Designing a minibinder against cytokinin riboside 5'-monophosphate phosphoribohydrolase

The target was a bacterial cytokinin riboside 5'-monophosphate phosphoribohydrolase, or possibly one domain of it.

Target sequence: MRIAVFLGSSAGTEAHRAATIAVAEGLVDAGHSLVYGGARVGLMGLLADTALAAGGEVHGVIPQHLVDREVAHDGLSALDVVGSMHERKARMAELADAFVALPGGAGTLEELFEIYTWSMLGLHAKPIALWDPDDYWTPLEEQLDRAVADGYLGTGPRAALTRLSDVPSLLAWCDRA

The binder was a 64-residue miniprotein that met the target with two helices.

Starting sequence: QSRYERYEEMYQILLPMAERLWAELEDPDGDISEEERKEKINMIMFLRMMMAVLEELMAEEEAQ

Modelled complex:
């Protein structure tokens, strides 16, 4: 499968870097390929470099105006340069069979929520997972559970977000997708 | 970090995101498609729902 990975562009903590390596290696070793934001710096660069070193295919999507700021990766299997941030997210969604969000800040949350709300609008039916070995996403899950309890969110949309905390569960999730 | 503090942190992340999306919709010089406009409106509605839930959770933590 082609797995889109949402993650931050910062250098990240040691835990964030370890998670990035584990996800990249785990997916590639199982024969999956990656779609990501196309950057060479920070956690995004670590994801791509790890996957390429493991022999995987990596497809990047980067807006033209961010090529210099994010330092577009020049060693990928493919790189799409698009006209806007909206086109970046739309192209990543088109290429991917499934989505995984690693712990991240506001930009990662925006990407996650955009794909999630597109799913709720019926624009796609692709599976979405949260990578969370360390309870980073627990407050979000509590919010969503409360939204279900109060009737603001259906049980179907709630169940569409899967929490994953280890590589075996990630690979099993990919097989069920 | 307390539950209240975690909910407040999430609220402070979501609020500027919603405000930016509103500003994009209101920009008279903006060049967004009808489809993109609908996607942004739905995203804002989702963010407002999430923020309302956070307000409820924070209020419950204060009452303990």
């Amino acid at each position: 499968m082609r797995i889109a990975v949402f993650l931050g562009s910062s250098a990240g903590t040691e835990a964030h870097r370890a998670a990035t390596i584990a996800v990249a290696e785990g997916l590639v070793d199982a024969g999956h390929s990656l779609v990501y934001g196309g950057a060479r710096v920070g956690l995004m660069g670590l994801l791509a470099d790890t996957a390429l070193a493991a022999g995987g295919e990596v497809h990047g999507v980067i807006p033209q105006h961010l090529v210099d700021r994010e330092v577009a990766h020049d060693g990928l299997s493919a790189l799409d340069v698009v006209g806007s941030m909206h086109e970046r997210k739309a192209r990543m969604a088109e290429l991917a069979d499934a989505f995984v969000a690693l712990p991240g800040g506001a930009g990662t949350l925006e990407e996650l929520f955009e794909i999630y709300t597109w799913s709720m609008l019926g624009l796609h039916a692709k599976p979405i997972a949260l990578w969370d070995p360390d309870d980073y996403w627990t407050p979000l899950e509590e919010q969503l559970d409360r939204a279900v309890a109060d009737g603001y969110l259906g049980t179907g949309p709630r169940a569409a977000l899967t929490r994953l905390s280890d590589v075996p569960s990630l690979l099993a999730w990919c097989d069920r997708a | 970090q307390s539950r209240y503090e975690r909910y407040e942190e999430m609220y402070q992340i979501l609020l500027p995101m919603a405000e930016r999306l509103w500003a994009e919709l209101e920009d008279p010089d903006g060049d967004i498609s009808e489809e993109e406009r609908k996607e942004k409106i739905n995203m804002i509605m989702f963010l407002r729902m999430m923020m309302a839930v956070l307000e409820e959770l924070m209020a419950e933590e204060e009452a303990q």

The site was mostly helical, with nonpolar target residues such as L109, F113 and L144 alongside polar and charged ones such as E110, E142, Q143 and R146. All structures and effects on binding here were predicted by computer, not measured. Each design was made from and compared with the reference, the best design so far, which was initially the starting sequence. Mutations always refer to the binder.

Design 1 was R6S/L57F. On the binder's first helix, R6 had rested on target P139, and on its second, L57 had touched target Q143 and R146. The variant was predicted to bind far more weakly. It could not be placed reliably on the target, so no new contacts were available to explain why.

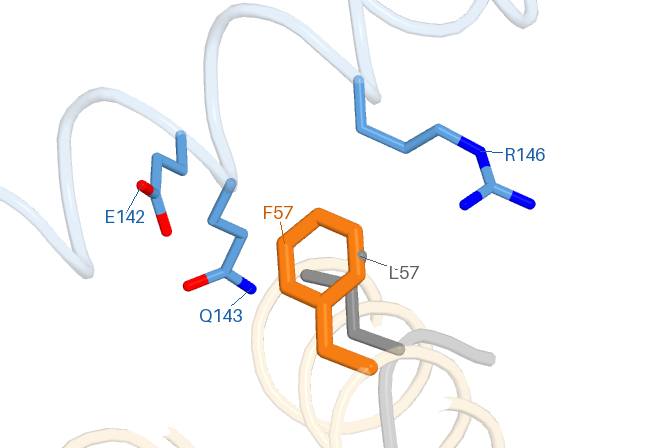
L57F beside target E142, Q143 and R146, with the old side chain gray, the new one orange and target residues blue. These views use one predicted model apiece and draw its polar contacts as dashes; the text goes by what most predictions agree on, which may be fewer bonds.

Design 2 combined I13V/R20Q/M49I. I13 had lain against target A106 and L109, R20 had formed a salt bridge with target E110, and M49 had covered target A147 and Y152. It was expected to be a much weaker binder, and its position was uncertain. Neutral glutamine cannot keep a salt bridge, which may have contributed.

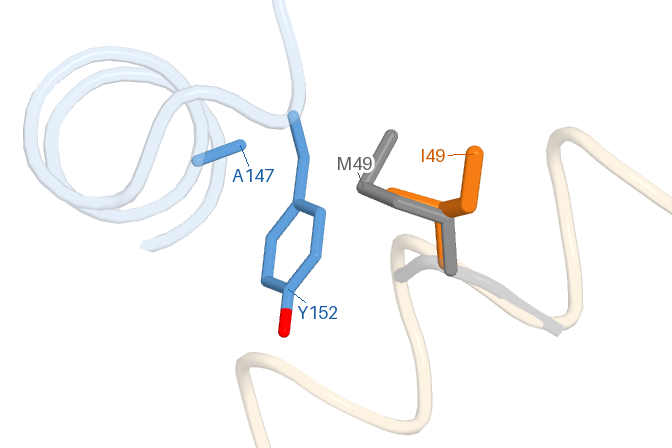
M49I, overlaid on the reference pose, near target A147 and Y152.

Design 3 carried K38E/E39N/V53I. K38 had no steady partner, while E39 had hydrogen-bonded to target H86, touched W118 and sat near the like-charged E114. V53 had contacted target Q143, R146 and A147. Predicted binding was far weaker, with no dependable pose. Any relief of charge repulsion was apparently outweighed.

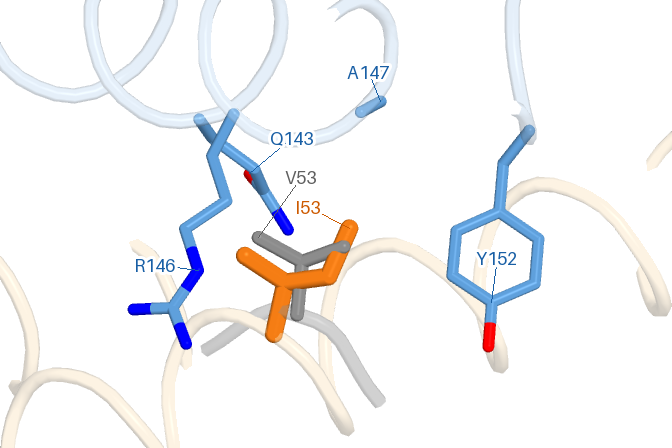
V53I among target Q143, R146, A147 and Y152.

Design 4 introduced L14F/M43V/L57F. L14 had touched target F113, M43 had spanned target E110, F113 and E114, and L57 had met target Q143 and R146. This variant was expected to be a weaker binder. Its placement was unresolved, and no single mutation could be blamed.

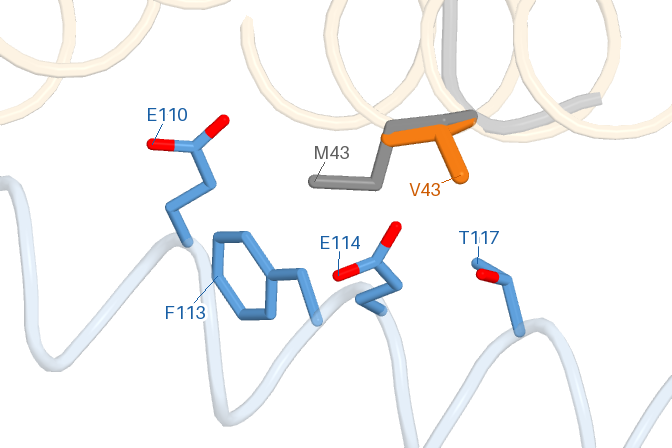
M43V, overlaid on the reference pose, with target E110, F113, E114 and T117.

In design 5, R6I/L47F replaced the arginine on target P139 and a leucine on target F113. The result was predicted to bind much more weakly and lacked a reliable pose. Both designs that replaced R6 fared poorly, hinting that it mattered, though each carried another mutation.

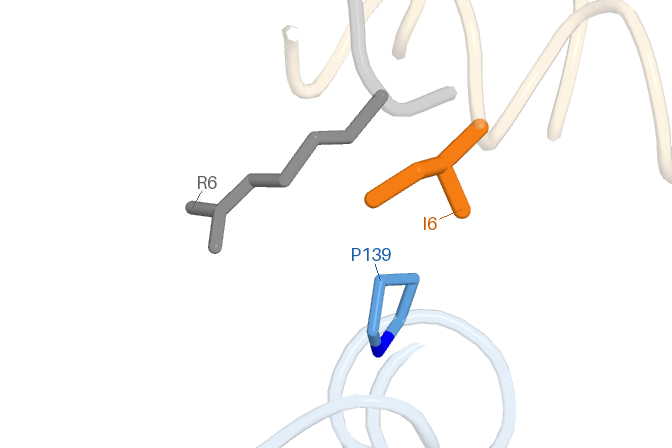
R6I next to target P139.

Design 6 was L14F/M49A/L54S. L14 had contacted target F113, M49 target A147 and Y152, and L54 target Q143. It was predicted to bind far more tightly and became the reference, carrying all three mutations forward. F14 lay against target F113, A49 still reached Y152, and S54 hydrogen-bonded to Q143. Binder M10 also gained target L140, and binder F46 gained target L144. Pairing two aromatic rings and giving the glutamine a polar partner plausibly helped. L14F had also appeared in design 4, so it did not guarantee a gain.

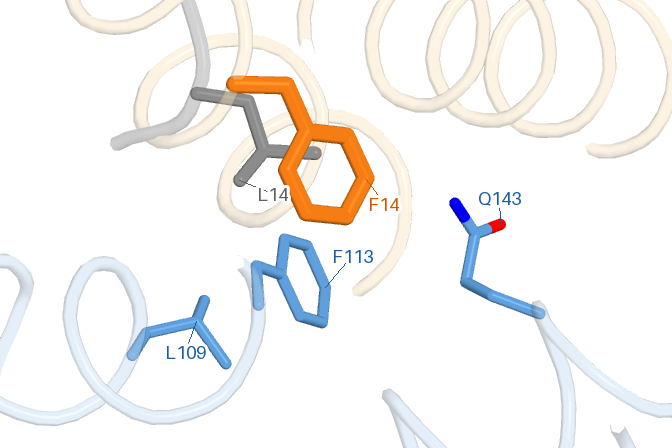
L14F with target L109, F113 and Q143.

Design 7 made L47P/E56K/L57A. L47 had touched target F113 and L57 target R146, while E56 had formed a salt bridge with R146 close to the target's acidic D150. A much weaker binder was expected, with no settled placement. Proline may have disrupted the second helix, and lysine would put a positive charge beside R146.

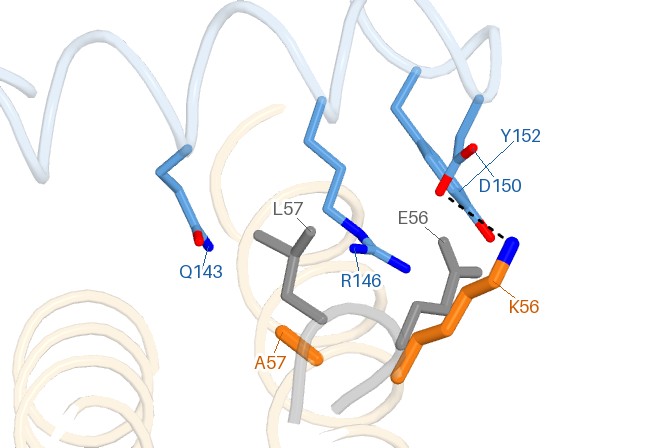
E56K and L57A near target Q143, R146, D150 and Y152.

Design 8, F14L/E39D/E56R, altered the ring on target F113, the glutamate now resting on target W118 and L123, and the salt-bridge partner of target R146. It was predicted to bind far more weakly and could not be positioned confidently. Reversing the charge at binder position 56 was again a possible cause, as was giving up the aromatic pair.

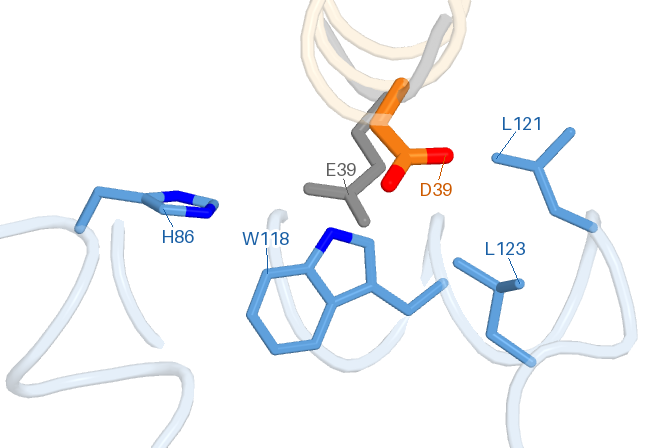
E39D, overlaid on the reference pose, with target H86, W118, L121 and L123.

Design 9 brought M10V/E36S/N42Y. M10 had nestled against target P139, L140 and Q143, and E36 against target H86. N42 had touched target L121 and hydrogen-bonded to the backbone of T117. The prediction was for much weaker binding, without a trustworthy pose. Valine may have lacked the reach needed at position 10, or tyrosine may have been too bulky at 42.

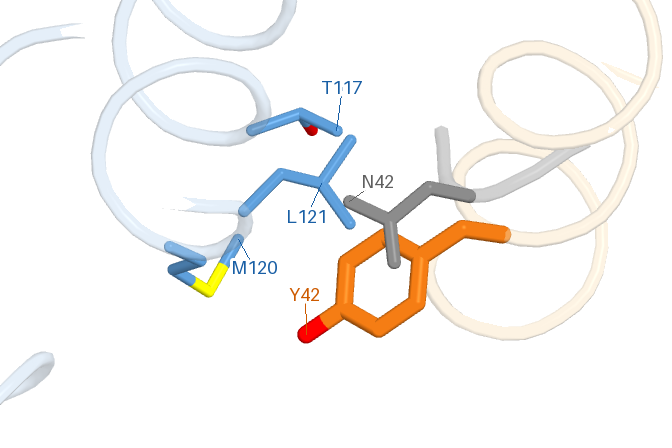
N42Y beside target T117, M120 and L121.

In design 10, R20N/L47V/L57Q changed the arginine paired with target E110 and the leucines on target F113 and R146. It was expected to be a far weaker binder, and its contacts could not be established. As in design 2, losing the R20 charge was a plausible but unisolated cause.

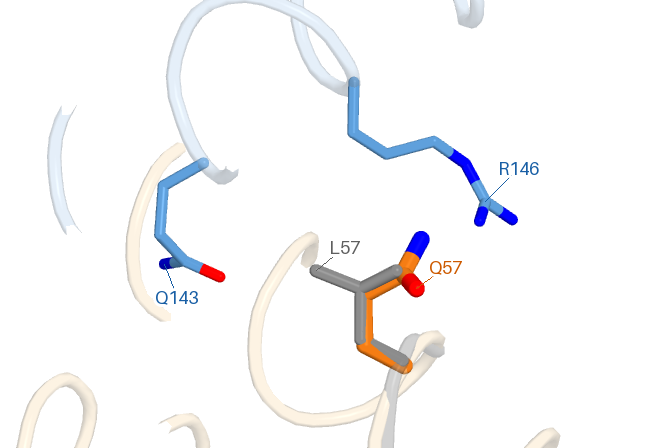
L57Q, overlaid on the reference pose, near target Q143 and R146.

Design 11 was I13V/V53I/L57F. I13 had touched target A106 and L109, V53 target Q143, R146, A147 and Y152, and L57 only target R146. Predicted to bind more tightly, it became the reference. V13 added target E110 to its contacts, I53 kept its neighbours except Y152, and F57 spread across target E142, Q143 and R146. Binder R6 and E9 gained hydrogen bonds to the backbones of target Y136 and A106, respectively, while binder M17 left target A106, L109 and E110.

The broad ring of F57 may have suited the carbon-rich stems of its polar neighbours. Yet each of these mutations had appeared earlier in a design predicted to bind more weakly, a reminder that a combination says little about its individual members.

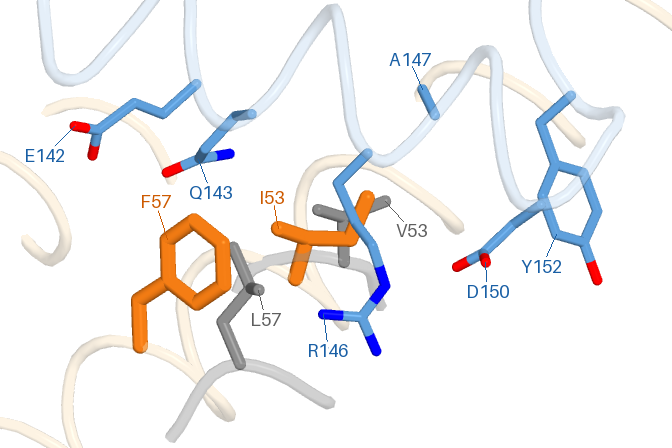
V53I and L57F with target E142, Q143, R146, A147, D150 and Y152.

Design 12 carried E9M/M10H/E39N. E9 had hydrogen-bonded to the backbone of target A106, M10 had contacted target L109, P139, L140 and Q143, and E39 had only grazed target L121. Binding was predicted to be far weaker, and the pose was unreliable. Methionine could not have reproduced the glutamate's hydrogen bond, which offered one explanation.

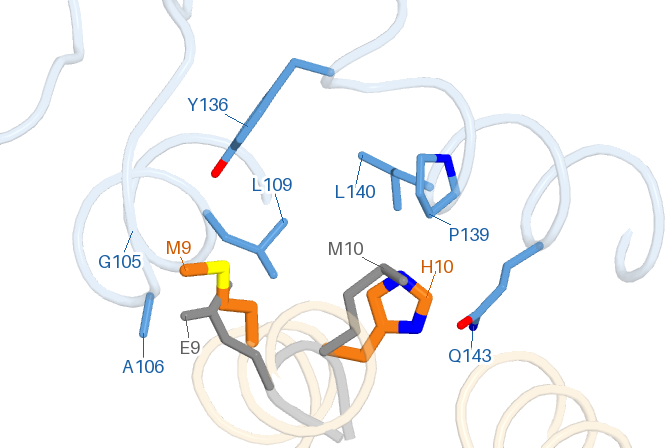
M10H and E9M, overlaid on the reference pose, among target residues including A106, L109, P139, L140 and Q143.

Design 13 introduced R3F/E9L/M17F. R3 had touched target P139 and formed a salt bridge with E142, E9 had bonded to target A106, and M17 had lain on target F113, E114 and T117. This was expected to be a much weaker binder, with no clear placement. Trading two polar interactions for nonpolar side chains probably hurt, although crowding by F17 was also possible.

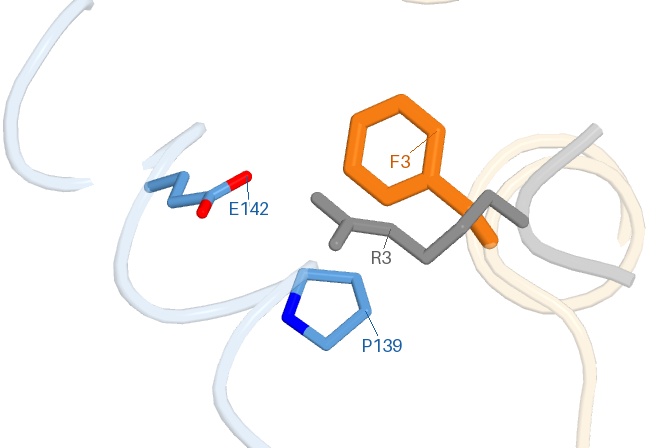
R3F, overlaid on the reference pose, beside target P139 and E142.

Design 14 paired M10H/M43V. M10 had sat among target L109, P139, L140 and Q143, while M43 by now lay on target T117, M120 and L121. The variant was expected to be a stronger binder and became the reference. H10 kept the nonpolar contacts and hydrogen-bonded to Q143, and V43 kept the same neighbours. Binder F46 gained target Y116, while binder R6 lost P139. Histidine may have helped by both filling space and offering a polar partner. Neither mutation was tested alone, and their poorer showing in designs 4 and 12 may have reflected the other mutations or surroundings there.

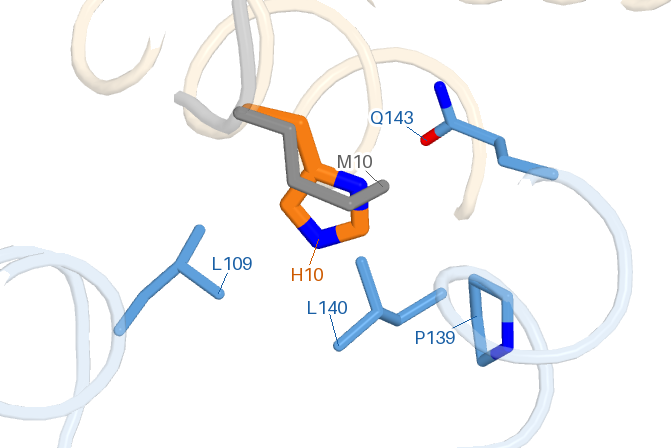
M10H with target L109, P139, L140 and Q143.

Design 15, L47I/S54A, changed the leucine on target F113 and the serine hydrogen-bonded to target Q143. It was predicted to bind far more weakly. I47 touched target T117 instead of F113, and A54 merely brushed Q143. Binder F57 lost target R146, although binder R6 regained P139 and H10 rested against Q143. The missing hydroxyl and the altered packing at F113 were both plausible causes.

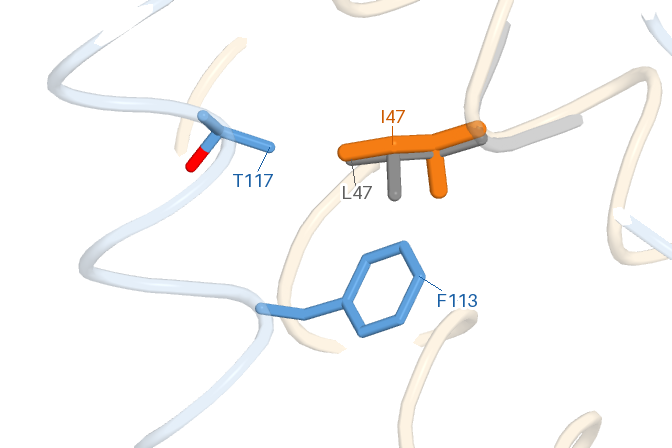
L47I near target F113 and T117.

The best design overall was design 14, which carried M10H/I13V/L14F/M43V/M49A/V53I/L54S/L57F. It was predicted to bind far more tightly than the starting sequence, with a confidently modelled interface.

Final sequence: QSRYERYEEHYQVFLPMAERLWAELEDPDGDISEEERKEKINVIMFLRAMMAISEEFMAEEEAQ

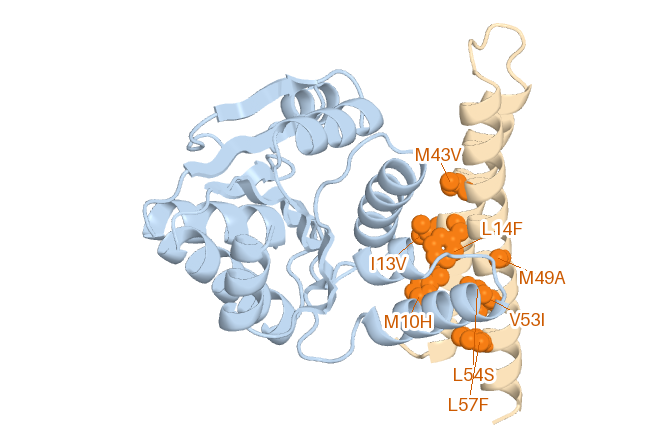
The whole final complex, with the target pale blue, the binder pale orange and the side chains that differ from the start as orange spheres.

The predictions favored a binder that surrounded target F113 with nonpolar side chains, here F14, M17, F46, L47 and M50, with smaller ones accommodated at binder positions 13, 43 and 49. Around target Q143 they favored hydrogen-bonding partners at binder positions 10 and 54, flanked by the hydrophobic I53 and F57. The best design also paired binder R3, R20 and E56 with target E142, E110 and R146, respectively, and held the target backbone through binder R6 and E9.

Changes to avoid, all seen only in combination, were a positive charge at binder position 56, a neutral residue at 20, nonpolar residues at 3 or 9, loss of the hydroxyl at 54, and replacement of R6 or L47.